# Mutating a minibinder against a Streptomyces DUF3224 protein

The target was a DUF3224 domain-containing protein from Streptomyces.

Target sequence: MPVQISGHFTFDDWQEHPLTPEDASPRLTRAEVTNTFTGGIEATATACAYTNLYLTADTGSFTGLEVFTGTVDGRRGGFAAEERGVFTAEGQVHCTFEVVPGSGTGELTGLRGSGSFTHTHGAATVPYTFTYDLDRHP

Starting binder sequence: DAIDAEVTQRGDRYTFAFSEPVDERARQGAEAAARRMRFHLDYSRPGKDSFYFKVGDRYFRLAVESDGADPVRATARLERLPPR

This is the structural model for those sequences.
Amino acid sequence: MPVQISGHFTFDDWQEHPLTPEDASPRLTRAEVTNTFTGGIEATATACAYTNLYLTADTGSFTGLEVFTGTVDGRRGGFAAEERGVFTAEGQVHCTFEVVPGSGTGELTGLRGSGSFTHTHGAATVPYTFTYDLDRHP
Amino acid sequence: DAIDAEVTQRGDRYTFAFSEPVDERARQGAEAAARRMRFHLDYSRPGKDSFYFKVGDRYFRLAVESDGADPVRATARLERLPPR
């Protein structure tokens, strides 16, 4: 039975490096950030890395990977998620993420799931939803 | 070396008032990096962010620290780095 949970995260220490020359269009970068999730997922200072493609100064898309250590719905362990999304001209970031199969550890062994978040310009935290399943053969 | 800047917000963009003259190409690189930073500096919370960029064979780090106030107050440091 899939379970839906939600919460918020904050982020810090965004570090972004160019992969294309400064005058390239589109522009490709690599970024790293740490996130702290609260709510249904509890994880402090995740390791998150993105590849960002800017089509304009204000729009583009990205893919990434994020490693969580903490709890999901009270169950302790770790997992990784694959993420993808877009930056919109209206100042929003829309992202979906999926648990990488086989990445769950501890009480999260066999975790499967997917989620999403939308960050809106000016918001102090980012709301997310996550739907997961732990049905696996013991 | 590193050059400090005061950061001001104008609408959805941030601008830099550097404490020393900055050559035009380096200034333009910093301004381009700042446009990308709007997804981070527009959050009303404290934070530190770093953006790296190249101008020819010169490599730079733009580091911005914000206090999360309303309006946001931030400072920045532009640092030339060794080649990668």

All structures and binding effects described here were predicted by computation, and none was measured.

## Round 1: Val55→Arg

The mutation Val55→Arg, in the binder's third strand, ranked far lower than the starting design, which served as the reference. Valine had only grazed target Glu22. Arginine might have paired with that acid, but the variant could not be placed reliably on the target, leaving the cause uncertain. The mutation was dropped.

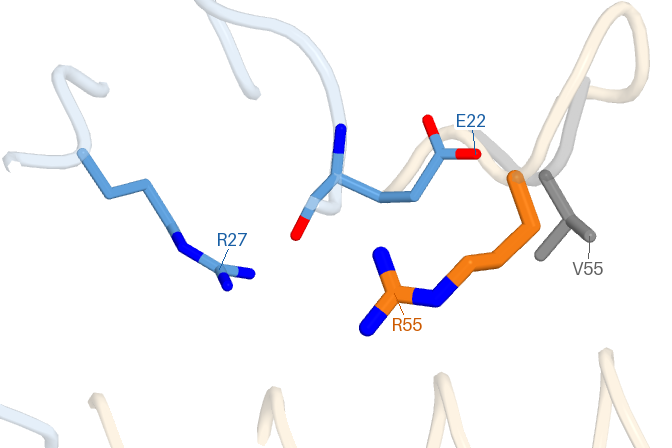
Val55→Arg laid onto the reference pose near target Glu22 and Arg27, with the old side chain gray, the new one orange and target residues blue. In every panel, a dashed line is a polar contact in that particular model; the text goes by what most predictions agree on, which may be fewer bonds.

## Round 2: Phe51→Pro

Phe51→Pro was predicted to weaken binding greatly and was rejected. The phenylalanine had rested against target Trp14 and Glu16, while its neighbors in the third strand hydrogen-bonded to the target's backbone. No dependable complex emerged for the variant. Proline lacks both the aromatic ring and a backbone NH, so it probably sacrificed packing and distorted the strand.

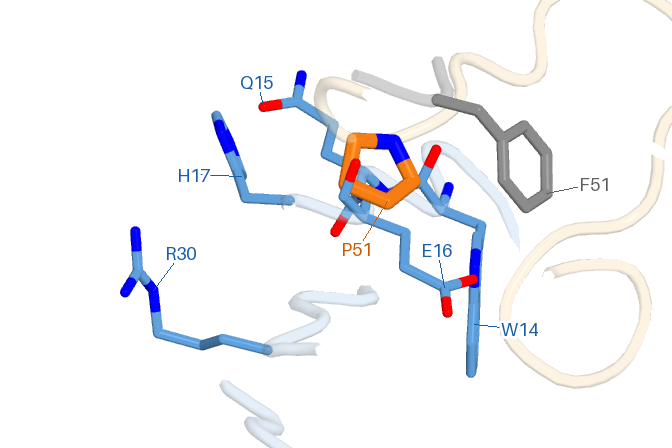
Phe51→Pro laid onto the reference pose beside target Trp14, Gln15, Glu16 and His17.

## Round 3: Arg38→Glu

With Arg38→Glu in its first helix, the binder was far less likely to bind, by the model. Arginine had formed a salt bridge with target Asp58 and a hydrogen bond to the backbone of target Ala89. The variant's position was uncertain, but glutamate could replace neither interaction and may have repelled the aspartate. Arginine stayed.

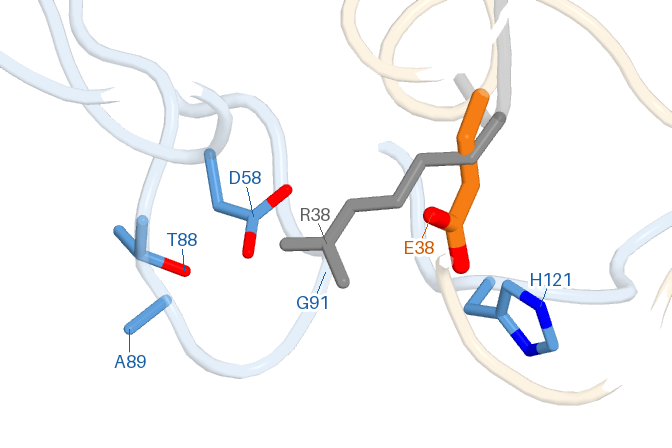
Arg38→Glu laid onto the reference pose near target Asp58 and Ala89.

## Round 4: Tyr59→Phe

Tyr59→Phe, in the fourth strand, ranked about level with the reference and was not adopted. Removing the hydroxyl eliminated a hydrogen bond to target His17, and the remaining ring made no persistent contact. That bond apparently contributed little, as is common when water can supply an alternative partner.

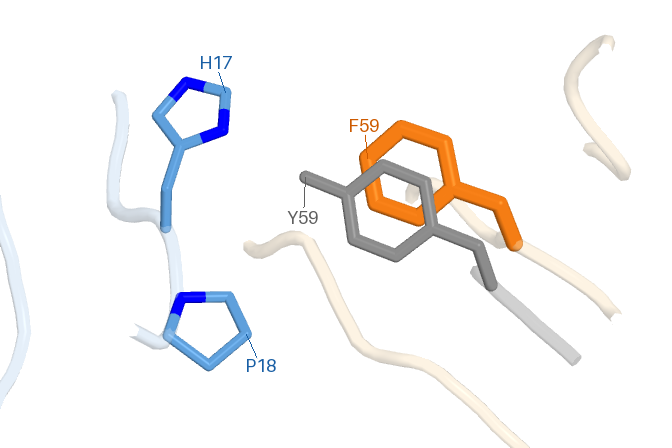
Tyr59→Phe beside target His17 and Pro18.

## Round 5: Phe39→Asn

The predicted effect of Phe39→Asn was negative, so the reference stood. From the first helix, the ring had lain against target Phe87, Gly91 and Val93. The model found no reliable arrangement for the variant; a small, polar amide was presumably a poor match for this largely nonpolar patch.

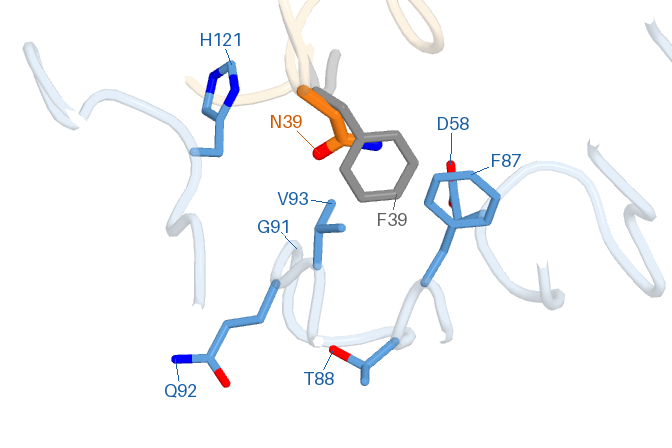
Phe39→Asn with target Phe87, Gly91 and Val93.

## Round 6: Lys54→Phe

Lys54→Phe, in the third strand, was predicted to strengthen binding, and the variant became the reference. Lysine had made only glancing contact with target Glu22, whereas phenylalanine settled against target Pro18. Aromatic faces pack well against proline rings, which may explain the gain. Elsewhere, binder Gln9 acquired a hydrogen bond to target His121.

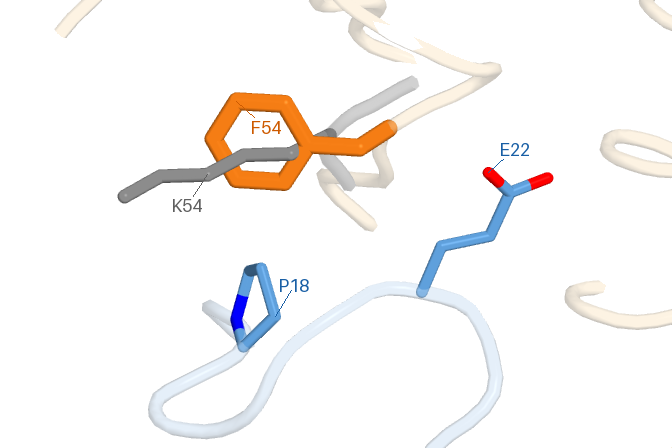
Lys54→Phe near target Pro18 and Glu22.

## Round 7: Asp49→Ala

Asp49→Ala ranked higher and was carried forward alongside Phe54. This third-strand aspartate had leaned on target Trp14 and hydrogen-bonded to its backbone; alanine scarcely reached it. Meanwhile, binder Arg36 stopped packing against target Arg27, gaining contact with target Asp58 and both packing and a salt bridge with target Glu16. The benefit may have come from that rearrangement, or from no longer stripping water from a carboxylate.

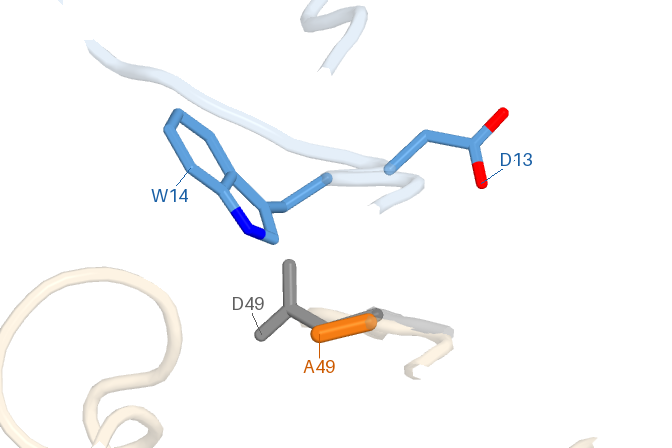
Asp49→Ala beside target Asp13 and Trp14.

## Round 8: Arg45→His

The loop mutation Arg45→His left predicted binding essentially unchanged and was set aside. Arginine had contacted target Phe11 and hydrogen-bonded to its backbone, while histidine only brushed target Phe11 and Ala124. Binder Arg38 also lost contact with target His121. Binder Lys48 perhaps compensated, adding a salt bridge to target Asp12 and a backbone hydrogen bond with target Trp14.

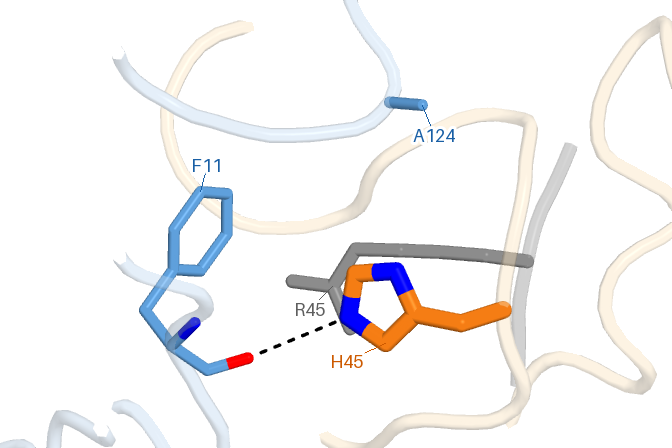
Arg45→His near target Phe11 and Ala124.

## Round 9: Tyr14→His

Tyr14→His, in the binder's second strand, made no appreciable difference to the ranking and was not kept. Tyrosine had skimmed target His121, and histidine found no lasting partner, suggesting a peripheral position. Binder Tyr52 also lost its hydrogen bond to target Gln15, at no evident cost.

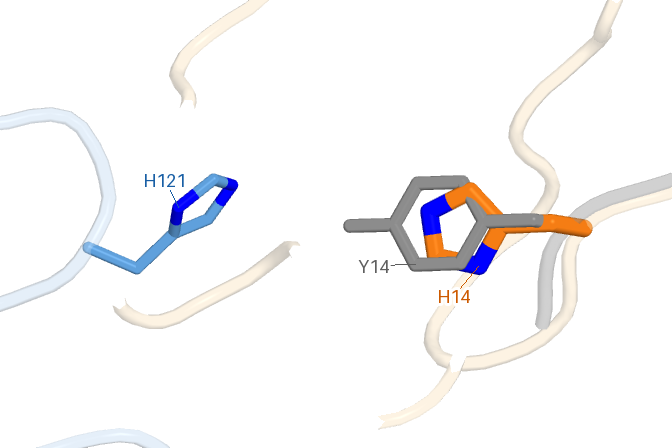
Binder Tyr14→His near target His121.

## Round 10: Tyr52→Glu

Tyr52→Glu made the design more likely to bind, by the model, and joined Ala49 and Phe54 in the reference. Glutamate preserved the third strand's backbone pairing with target Glu16 and its contact with target His17, but gave up the hydrogen bond to target Gln15.

Binder Phe39, Ala49 and Phe54 gained packing against target His121, Trp14 and Glu22, respectively. In exchange, binder Gln9 lost its bond to target His121, and binder Arg36 its packing against target Glu16 and Tyr54. Since glutamate added no contact of its own, the gain may reflect a resettling of the wider interface.

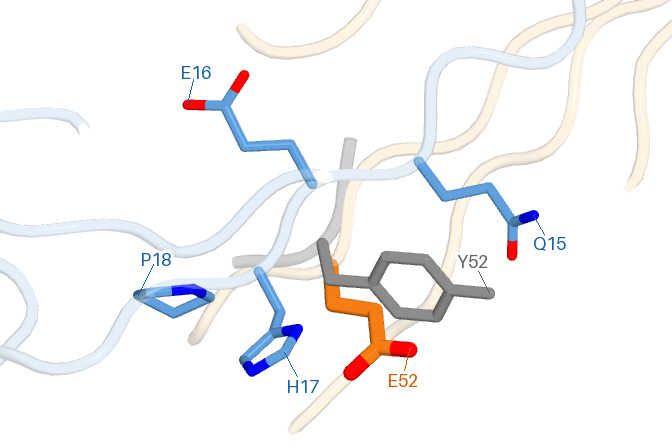
Tyr52→Glu alongside target Gln15, Glu16 and His17.

## Round 11: Lys48→Arg

Lys48→Arg ranked lower than the new reference and was discarded. Like lysine, arginine made backbone hydrogen bonds from the third strand to target Asp12 and Asp13 and lay against the latter. It even added a salt bridge to Asp13, while binder Phe39 gained contact with target Gly91. These contacts did not explain the decline: an extra salt bridge need not improve a design.

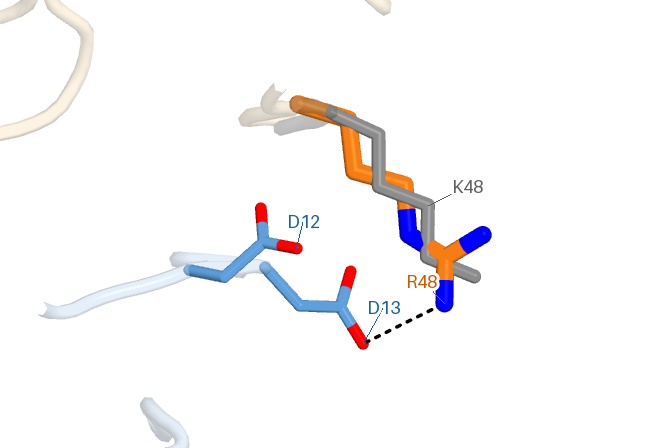
Lys48→Arg beside target Asp12 and Asp13.

## Round 12: Lys48→Ala

Lys48→Ala was predicted to weaken binding, and lysine was retained. The backbone hydrogen bonds survived, and binder Phe39 again reached target Gly91, but alanine lost the packing against target Asp13. Taken with the arginine result, this suggested that lysine's particular length and shape mattered, beyond its charge.

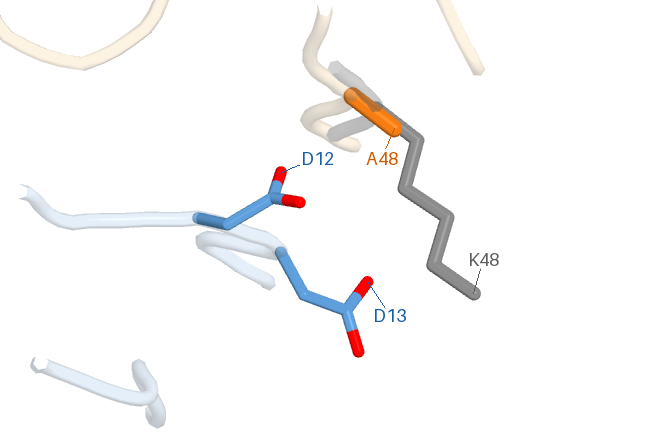
Lys48→Ala beside target Asp12 and Asp13.

## Round 13: Arg36→Asp

The predicted effect of Arg36→Asp, in the first helix, was neutral, leaving the reference unchanged. Arginine had sat close to the similarly charged target Arg27. Aspartate removed that potential repulsion but formed no stable contact, while binder Phe39 gained one with target Gly91. The neighboring positive charges had probably cost little.

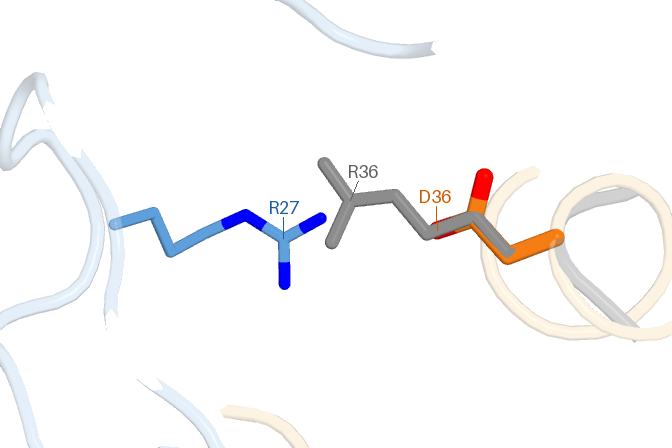
Arg36→Asp near target Arg27.

## Round 14: His40→Asn

His40→Asn ranked lower and was not carried forward. Both side chains reached target Trp14 from the first helix, although the smaller amide may have covered its indole less well than a ring did. Neighboring binder Phe39 shifted from target His121 to target Gly91, Gln92 and Val93, and binder Arg45 lost its packing against target Ala124, so the cost may have been partly indirect.

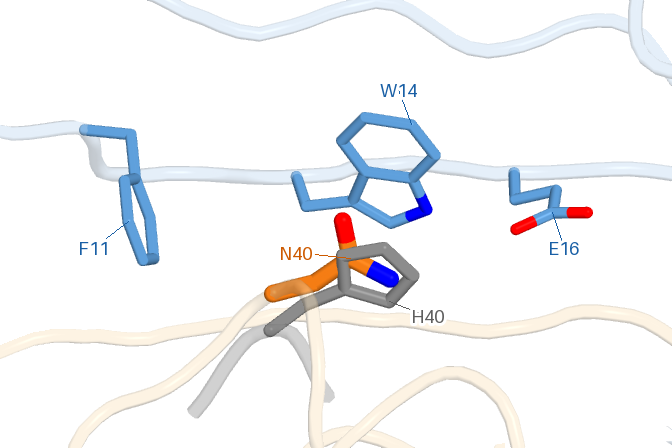
His40→Asn with target Phe11, Trp14 and Glu16.

## Round 15: Val55→Glu

Val55→Glu had a strongly negative predicted effect and was rejected. Where valine had lightly touched target Glu22, glutamate brought two negative charges together. Binder Phe39 traded target His121 for Phe87, binder Arg45 left target Ala124, and binder Gln9 and Arg36 regained target His121 and Tyr54, respectively. Repulsion from Glu22 could not explain why arginine had also fared so badly here. More plausibly, the strand depended on a compact, nonpolar, β-branched residue.

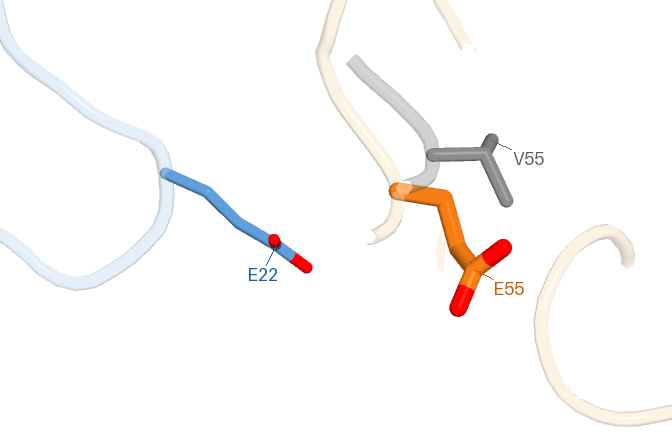
Val55→Glu near target Glu22.

## Round 16: Phe51→Trp

By the model, Phe51→Trp made the design less likely to bind, so phenylalanine remained. Both rings rested on target Trp14 and Glu16, and the contacts alone offered no explanation. Together with the proline result, this suggested a site fitted to phenylalanine, with little tolerance for extra bulk.

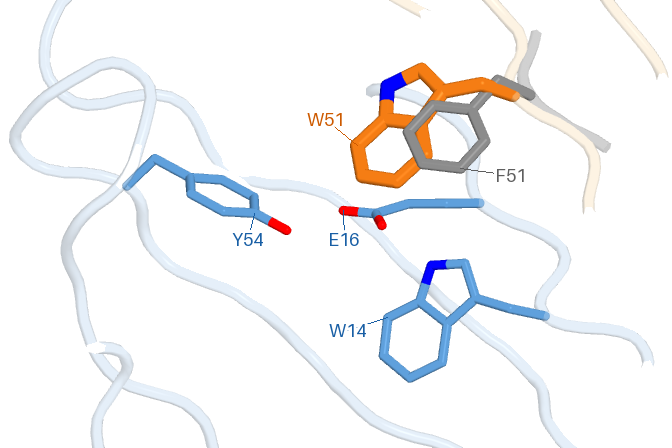
Phe51→Trp with target Trp14, Glu16 and Tyr54.

## The resulting design: Asp49→Ala, Tyr52→Glu and Lys54→Phe

The best design was the reference established in round 10. It ranked far higher than the starting binder, and its interface was predicted with confidence.

Final binder sequence: DAIDAEVTQRGDRYTFAFSEPVDERARQGAEAAARRMRFHLDYSRPGKASFEFFVGDRYFRLAVESDGADPVRATARLERLPPR

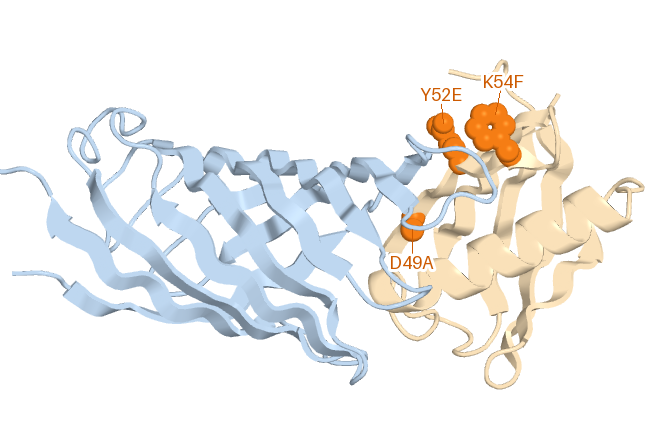
The whole final complex, with the target pale blue, the binder pale orange and the side chains that differ from the start as orange spheres.

## What this target wants from a binder

The predictions favored a binder strand whose backbone, at positions 48, 50 and 52, paired with the target segment from Asp12 to Glu16. Along that strand, they preferred lysine at 48 against target Asp13, a small alanine at 49 against target Trp14, and glutamate over tyrosine at 52 beside target His17. Phenylalanine suited both position 51, over target Trp14 and Glu16, and position 54, over target Pro18 and Glu22.

On the binder's helix, the model favored positively charged Arg38 opposite target Asp58, aromatic Phe39 against target Asp58 and His121, and the His40 ring against target Trp14. Binder positions 14, 36, 45 and 59 each tolerated the one substitution tried.

The largest predicted penalties came from either charge at binder position 55, proline at 51 and an acid at 38. The predictions also argued against enlarging Phe51, replacing Lys48 with arginine or alanine, and exchanging the ring at 39 or 40 for asparagine.